Designing an antibody Fv against a Streptomyces winged helix-turn-helix regulator

A largely helical protein surface that mixes nonpolar and charged side chains poses a double problem. A binder must cover the nonpolar groups while finding partners for any charges that it shields from water. The target here, a winged helix-turn-helix transcriptional regulator from Streptomyces, presented such a surface. All structures and binding effects described below were inferred by computation, and none was observed experimentally.

Target sequence: MTRSRAGDPDVCGVTAAVAVIDGKWKTALLWLLEAGPRRPGELRRELPGLSEKVLTATLREMAGDGLVEREVFDVLPLKTVYSLTPFGRELSEALAPLADWGHRRLEVLAAARRSS

Starting Fv: VH: EVQLVESGGGLVQPGGSLRLSCAASGFSVSGYVMHWVRQAPGKGLEWVAYISLYFSITSYADSVKGRFTISADTSKNTAYLQMNSLRAEDTAVYYCARGSLFTPLRLVYWGQGTLVTVSS VL: DIQMTQSPSSLSASVGDRVTITCRASQSIDSLLAWYQQKPGKAPKLLIYSASKLQSGVPSRFSGSRSGTDFTLTISSLQPEDFATYYCQQTYSTPPTFGQGTKVEIK

Modelled complex:
């Protein structure tokens, strides 16, 4: 069988993970959705400078990566809510120790600046 | 070693005010989510509030909204709970707890608590 | 707000017994449920997060499981140090509400 395998053999798991969080707003949106489901207006109020067009595009990208899901409720006025998928919450879980490492690195830099 | 030490509890009359402090060591409060959780005598746990300095976001339980204010001071590495218009039902041990930026509601580290008693 | 209902409110058991505590959510919370242990005069201690994941440093006799909106904490072989009150907490959304607690007494 002659086969072209889908996917790039240079793409590693770390590279793939960085790619799905790469962008100005994605980690902030992950954080907000960790604290529960949100409507688009709620997300914009919490993130000054995030336009409706950019929010919509970013959430579409995150949904395409399996990180978020959109639910439309049968109420008036019509209500759309975003939440993290189980896969998106796995990503947040994986980010926690990385954030802890980064915060320790910031303390090392702050200590070095104080002693100079 | 992560440590949280609460202070500022005491006896106060209804309608009074009190400010609780949570002194943190072993981490910077600016990189985490700081919580207050209270426990009335002989009762269960009740979440009160959290703050994320990184995102500039606060959140409060409905029972305290408008009366309590959570804040933090990075220069002192301390979180605060300003409690105004205190009522008898606010009598509790108040715990400070820490959540991670990306798991903000998972409370791994807790202080030992400070008792607030609201009575005439 | 999401209500968390624990049962039983208390129980007595002997060292070596298998103990089961349940917690029911008033709506779907996915697997976003934590279990805490609290001993008298002490702060709560996280045991289980995400319904079934064991916190670092917690003995393997503790386990958690989920069936729909019903969550279970199991202690496979009760030890003397396990007498405490156990709380569930939903971590799905704010306010992150707690169950009312289950007191475990060692006979």
């Amino acid at each position: 069988m002659t086969r072209s395998r889908a996917g790039d053999p240079d793409v590693c798991g770390v590279t793939a993970a960085v790619a799905v969080i790469d962008g100005k707003w994605k980690t902030a949106l992950l954080w907000l959705l960790e604290a529960g489901p949100r409507r688009p207006g709620e997300l914009r109020r919490e993130l000054p400078g995030l336009s409706e067009k950019v929010l919509t595009a970013t959430l579409r990208e995150m949904a395409g990566d399996g990180l978020v899901e959109r639910e439309v409720f049968d109420v008036l006025p019509l209500k759309t809510v975003y939440s993290l998928t189980p896969f998106g919450r796995e990503l947040s879980e994986a980010l926690a120790p990385l954030a802890d490492w980064g915060h320790r690195r910031l303390e090392v830099l702050a200590a070095a600046r104080r002693s100079s | 070693e992560v440590q949280l030490v609460e202070s500022g509890g005491g006896l106060v009359q209804p309608g009074g005010s009190l400010r609780l402090s949570c002194a943190a060591s072993g981490f910077s409060v600016s990189g985490y989510v700081m919580h207050w959780v209270r426990q009335a005598p002989g009762k269960g746990l009740e979440w009160v509030a959290y703050i994320s300095l990184y995102f500039s976001i606060t959140s409060y339980a409905d029972s305290v909204k408008g009366r309590f204010t959570i804040s933090a001071d990075t220069s002192k590495n301390t979180a605060y709970l300003q409690m105004n218009s205190l009522r008898a039902e606010d009598t509790a041990v108040y715990y400070c707890a820490r959540g991670s930026l990306f798991t903000p509601l998972r409370l791994v580290y807790w202080g030992q608590g400070t008792l607030v008693t609201v009575s005439s | 707000d999401i209500q968390m209902t624990q049962s039983p409110s208390s129980l007595s058991a002997s060292v070596g017994d298998r103990v089961t505590i349940t917690c029911r959510a008033s709506q779907s919370i996915d697997s976003l449920l934590a279990w805490y242990q609290q001993k008298p005069g002490k702060a709560p201690k996280l045991l289980i997060y995400s319904a079934s994941k064991l916190q670092s440093g917690v003995p393997s006799r503790f386990s958690g499981s989920r069936s729909g909106t019903d969550f279970t904490l199991t202690i496979s072989s009760l030890q003397p140090e396990d007498f405490a009150t156990y709380y569930c907490q939903q971590t799905y959304s704010t306010p992150p509400t707690f169950g009312q607690g289950t007191k475990v007494e060692i006979k």

Residues were numbered sequentially along each chain, without an antibody numbering scheme. The starting Fv, which could not be placed reliably on the target, served as the first lead. Each mutant was made from the current lead and compared with it.

1. The first mutant combined heavy-chain I57V in CDR-H2 with light-chain L32I in CDR-L1 and Y92D in CDR-L3, and it ranked worse. It paired conservative aliphatic changes with the exchange of a ring for an acid. Neither design had a dependable binding mode, so contacts could not explain the result.

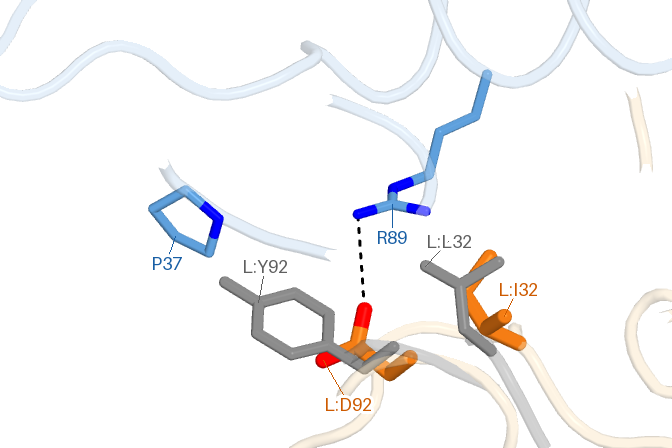
Light-chain Y92D and L32I are shown with target Pro37 and Arg89, with old side chains in gray, new ones in orange and target residues in blue. Only one of the repeated predictions is pictured each time, with dashes for its possible hydrogen bonds; the discussion ignores those that don't recur across predictions.

2. Heavy-chain F55H, in CDR-H2, scored below the current lead. Histidine kept a flat ring but made it smaller and more polar. The orientation of the Fv remained uncertain.

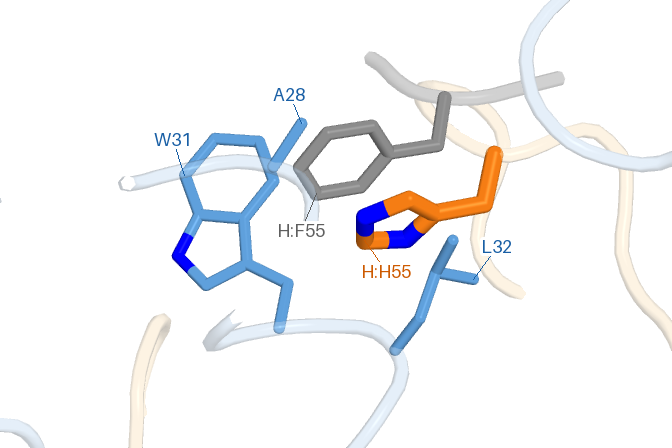
Heavy-chain F55H is shown with target Ala28, Trp31 and Leu32.

3. Heavy-chain Y32E in CDR-H1, S52M in CDR-H2 and R106K in CDR-H3 together ranked worse. They added an acid, lengthened a small side chain and swapped one base for another. With no credible model of the complex, their effects could not be separated.

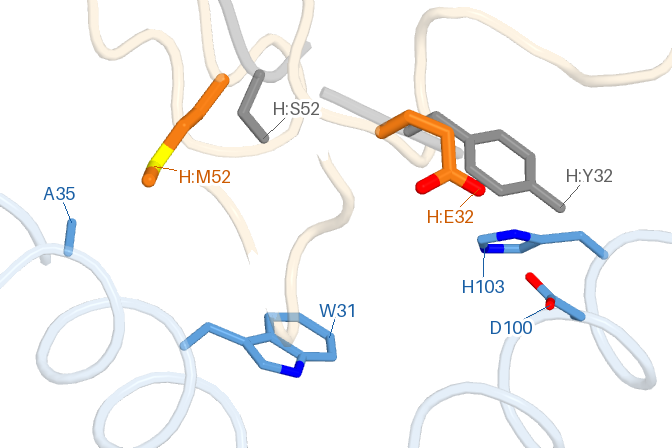
Heavy-chain Y32E and S52M are shown with target Trp31, Ala35, Asp100 and His103.

4. Light-chain L32N in CDR-L1, Y49Q in the framework and S93L in CDR-L3 were predicted to destabilize the complex. Amides replaced larger, less polar groups, while a serine became hydrophobic. Again, there were no trustworthy contacts to interpret.

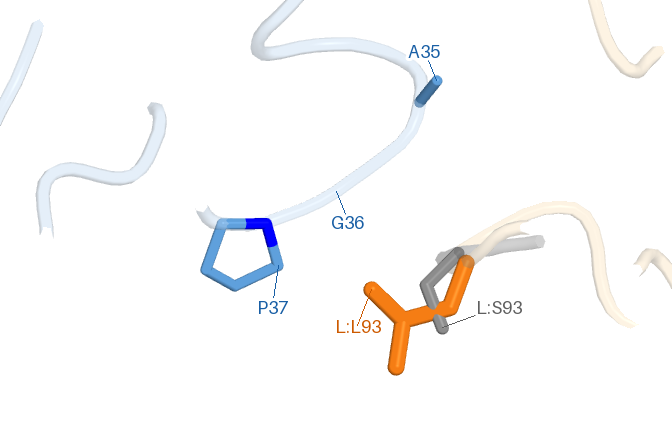
Light-chain S93L is shown with target Ala35, Gly36 and Pro37.

5. With heavy-chain F102P, in CDR-H3, the design scored below the current lead. Proline removed an aromatic ring and a backbone NH while restricting the loop. Any of these might have mattered, but the placement stayed unresolved.

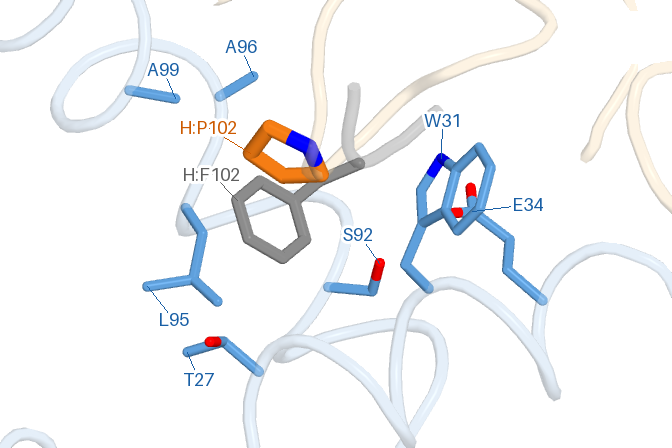
Heavy-chain F102P is shown with target Thr27, Trp31, Glu34, Ser92, Leu95, Ala96 and Ala99.

6. Light-chain Y92D, now tested alone, ranked worse. Replacing this CDR-L3 ring with a short acid was thus unfavorable even without the other changes of the first mutant, although no reliable geometry showed why.

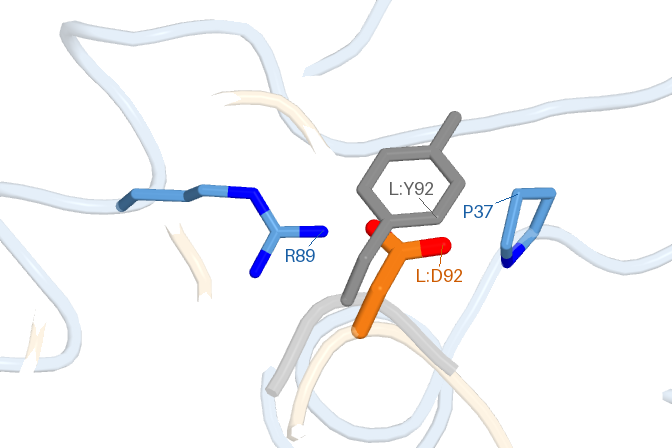
Light-chain Y92D is shown with target Pro37 and Arg89.

7. The heavy-chain R106Y mutant was predicted to bind more weakly. It had lost a positive charge from CDR-H3, but no partner for either side chain could be assigned. The starting Fv remained the current lead.

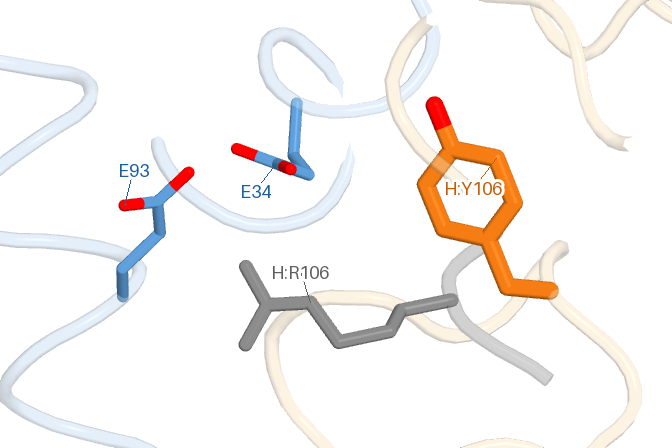
Heavy-chain R106Y is shown with target Glu34 and Glu93.

8. Heavy-chain F55Y and P104K, combined with light-chain D30E, ranked far better. A well-defined complex now emerged. In CDR-H2, heavy-chain Tyr55 lay against target Ala28 and Trp31. In CDR-H3, heavy-chain Lys104 rested on target Trp31 and hydrogen-bonded to its backbone, while engaging target Glu34 through both a salt bridge and a hydrogen bond from its own backbone. In CDR-L1, light-chain Glu30 formed a salt bridge with target Arg89. Lysine seemed well suited here, since its hydrocarbon stem can cover a ring while its amine reaches polar groups. No single change could be credited from this comparison, and all three were carried into the new lead.

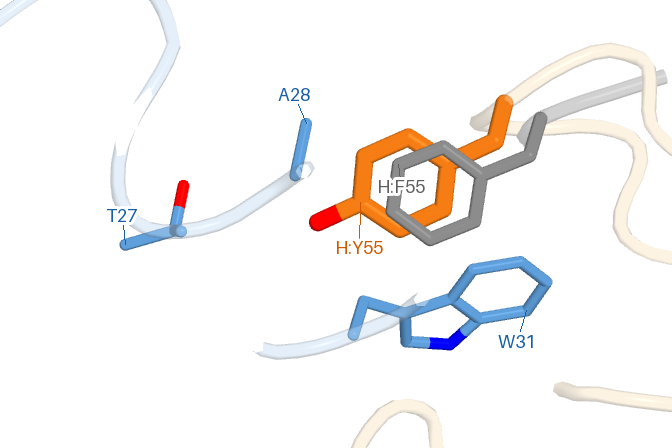
Heavy-chain F55Y is shown with target Thr27, Ala28 and Trp31.

9. Heavy-chain R106H scored far below the current lead. Arg106 of CDR-H3 had formed a salt bridge with target Glu93, whereas the histidine mutant had no dependable binding mode. Histidine is shorter and mostly neutral, so the loss of both reach and charge was a plausible cause, consistent with the earlier tyrosine result.

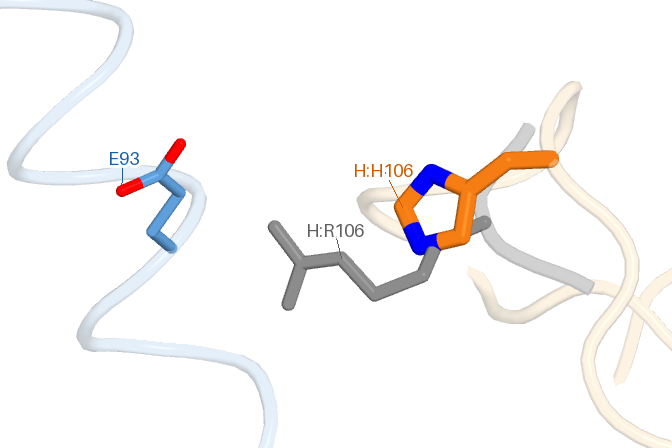
Heavy-chain R106H is shown with target Glu93.

10. With heavy-chain K104W, the modelled interface deteriorated. Tryptophan kept the hydrogen bond to the backbone of target Trp31 and lay against target Trp31, Glu34 and Ala35, but the salt bridge and backbone hydrogen bond to Glu34 disappeared. Elsewhere, heavy-chain Phe102 reached target Ala99, and light-chain Tyr92 left target Arg89. Extra packing apparently could not replace the polar bonds to the acid.

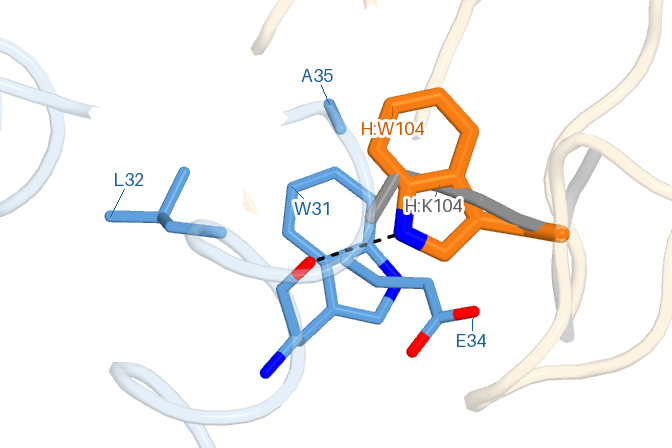
Heavy-chain K104W is shown with target Trp31, Leu32, Glu34 and Ala35.

11. Heavy-chain Y55K and K104R, with light-chain T94Q in CDR-L3, were predicted to destabilize the complex greatly. Heavy-chain Lys55 touched target Leu47 instead of Ala28 and Trp31. Heavy-chain Arg104 retained the salt bridge to target Glu34, but lost the backbone hydrogen bond to it and approached the like charge of target Arg38. Light-chain Gln94 only grazed target Ala35, with which threonine had shared a backbone-to-backbone hydrogen bond. Neighboring contacts also shifted: heavy-chain Tyr54 met target Trp31 as heavy-chain Val33 left it. Lost packing and repulsion may both have contributed.

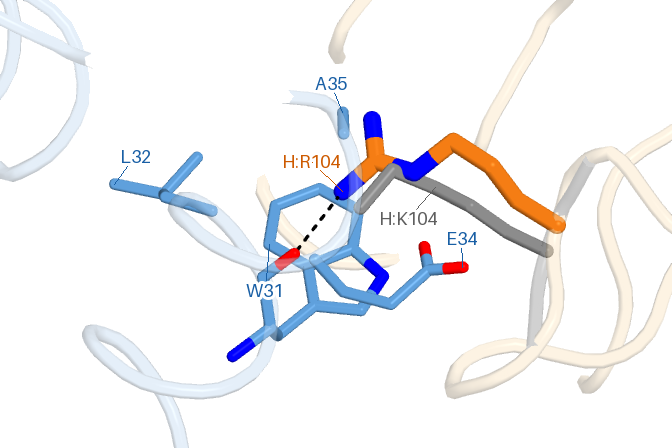
Heavy-chain K104R is shown with target Trp31, Leu32, Glu34 and Ala35.

12. Heavy-chain K104R with light-chain E30D and T94E ranked far worse. Heavy-chain Arg104 hydrogen-bonded to the backbone of target Trp31 and Leu32, but had no bond to Glu34 and again lay near Arg38. Light-chain Asp30, shorter than glutamate, lost the salt bridge to target Arg89. Light-chain Glu94 kept the backbone bond to target Ala35 and paired with Arg38, and light-chain Ser50 gained a hydrogen bond to target Glu93. These gains evidently fell short of the losses, suggesting that side-chain length and shape mattered as well as charge.

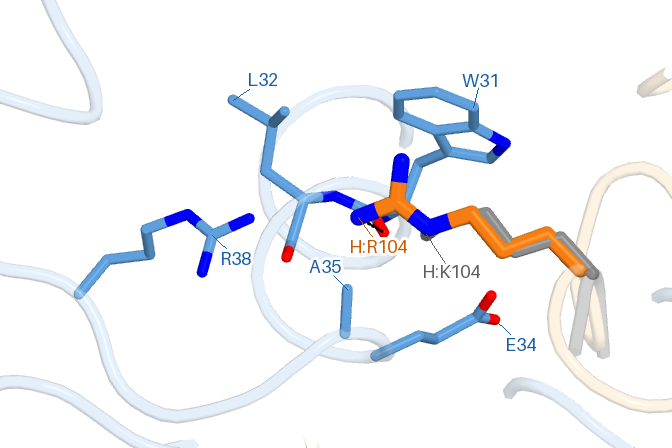
Heavy-chain K104R is shown with target Trp31, Leu32, Glu34, Ala35 and Arg38.

13. Heavy-chain G99A, near the base of CDR-H3, was predicted to stabilize the complex. Neither glycine nor alanine made a lasting contact with the target, but the adjacent heavy-chain Ser100 gained a hydrogen bond to target Asp100. Alanine allows fewer backbone conformations than glycine and may have held the loop in a suitable shape. This mutant became the current lead.

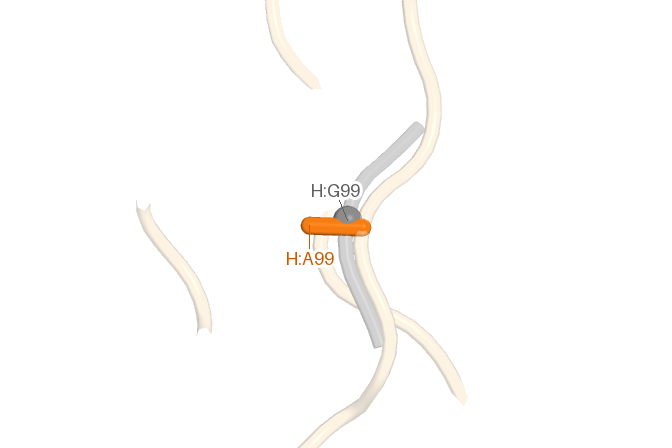
Heavy-chain G99A is shown, with no target residue close enough to be drawn.

14. Heavy-chain K104P, which restored the starting residue, scored far below the current lead. Proline still touched target Trp31 and Glu34 but, lacking both an amine tip and a backbone NH, made none of lysine's polar bonds. Heavy-chain Ser100 and Thr103 also lost their hydrogen bonds to target Asp100 and Glu34, respectively. Additional packing by heavy-chain Phe102 and a hydrogen bond from heavy-chain Tyr55 to the backbone of target Thr27 did not compensate. This single reversal identified lysine as a major contributor to the current lead.

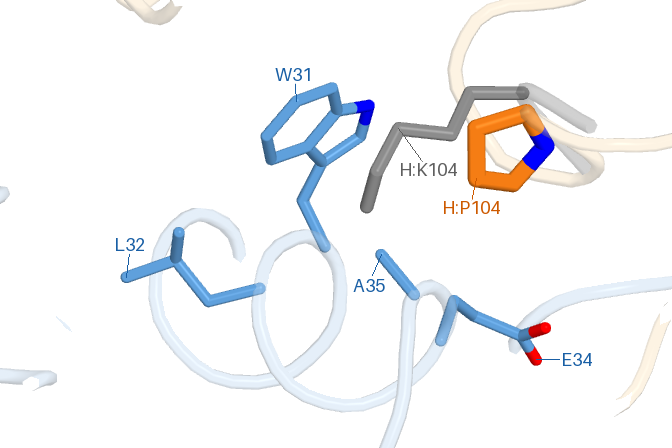
Heavy-chain K104P is shown with target Trp31, Leu32, Glu34 and Ala35.

15. The mutant carrying heavy-chain S28V, S52I and K104Y was predicted to bind far more weakly, and it could no longer be placed with confidence. In the current lead, Ser28 of CDR-H1 had only brushed target His103, while Ser52 of CDR-H2 had rested on target Trp31. Isoleucine may have crowded that ring, and tyrosine could not supply lysine's charge, but the causes were not separable.

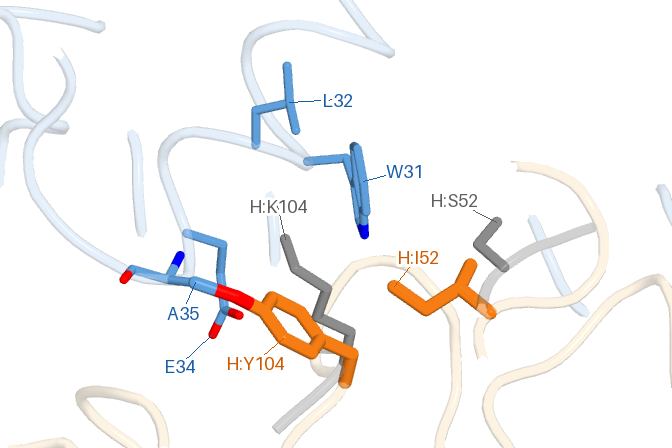
Heavy-chain K104Y and S52I are shown with target Trp31, Leu32, Glu34 and Ala35.

16. Heavy-chain S28Q and V33I in CDR-H1, together with F102V in CDR-H3, ranked far worse. The defined binding mode was lost. Heavy-chain Ser28 had been peripheral and Val33 had touched target Trp31, while Phe102 had nestled among target Thr27, Leu30, Trp31, Leu95 and Ala96. Valine was probably too small to fill that largely nonpolar space, although the accompanying changes may have shared responsibility.

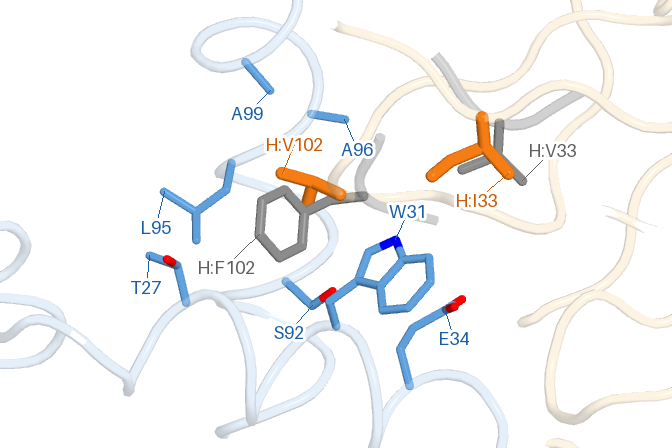
Heavy-chain F102V and V33I are shown with target Thr27, Trp31, Glu34, Ser92, Leu95, Ala96 and Ala99.

17. Light-chain S31D, in CDR-L1, left the ranking essentially unchanged. Neither serine nor aspartate contacted the target consistently, so the added charge seemed to find no partner. The change was not retained.

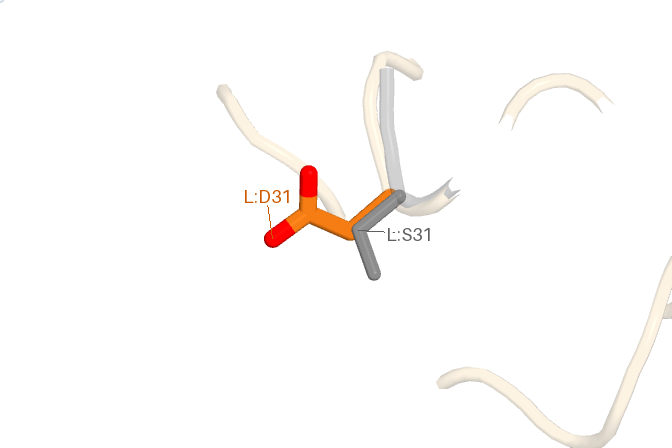
Light-chain S31D is shown, with no target residue close enough to be drawn.

The best design overall was mutant 13, which carried heavy-chain F55Y, G99A and P104K and light-chain D30E. It ranked far better than the starting Fv and had a confidently modelled interface.

Final Fv: VH: EVQLVESGGGLVQPGGSLRLSCAASGFSVSGYVMHWVRQAPGKGLEWVAYISLYYSITSYADSVKGRFTISADTSKNTAYLQMNSLRAEDTAVYYCARASLFTKLRLVYWGQGTLVTVSS VL: DIQMTQSPSSLSASVGDRVTITCRASQSIESLLAWYQQKPGKAPKLLIYSASKLQSGVPSRFSGSRSGTDFTLTISSLQPEDFATYYCQQTYSTPPTFGQGTKVEIK

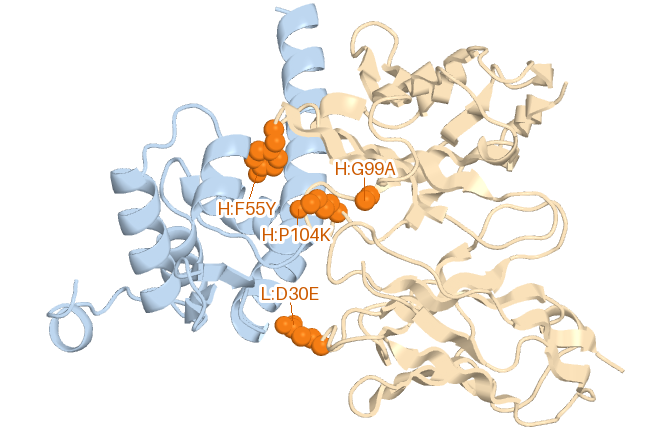
The final complex is shown with the target in pale blue, the binder in pale orange and the side chains that differ from the start as orange spheres.

Taken together, the predictions favored a binder that enclosed target Trp31 and paired with the surrounding charges. Heavy-chain Val33, Ser52, Tyr55, Ile57 and Leu101 covered that tryptophan, and a large aromatic side chain at heavy-chain position 102 occupied the adjoining nonpolar patch. Lysine was the preferred residue at heavy-chain position 104, where it engaged target Trp31 and Glu34 together. Long, charged side chains suited the other ion pairs: heavy-chain Arg106 with target Glu93 and, on less direct evidence, light-chain Glu30 with target Arg89. Light-chain Leu32 and Tyr92 flanked that arginine, and light-chain Thr94 bonded to the backbone of target Ala35. Heavy-chain Tyr32 covered target Asp100 and His103, while alanine at heavy-chain position 99 appeared to help the adjacent serine reach that aspartate. The predictions disfavored proline or tryptophan at heavy-chain position 104, neutral replacements for heavy-chain Arg106, proline in place of heavy-chain Phe102 and aspartate in place of light-chain Tyr92. More tentatively, because these changes were tested only in combination, they also argued against arginine at heavy-chain position 104, near target Arg38, and against shortening light-chain Glu30.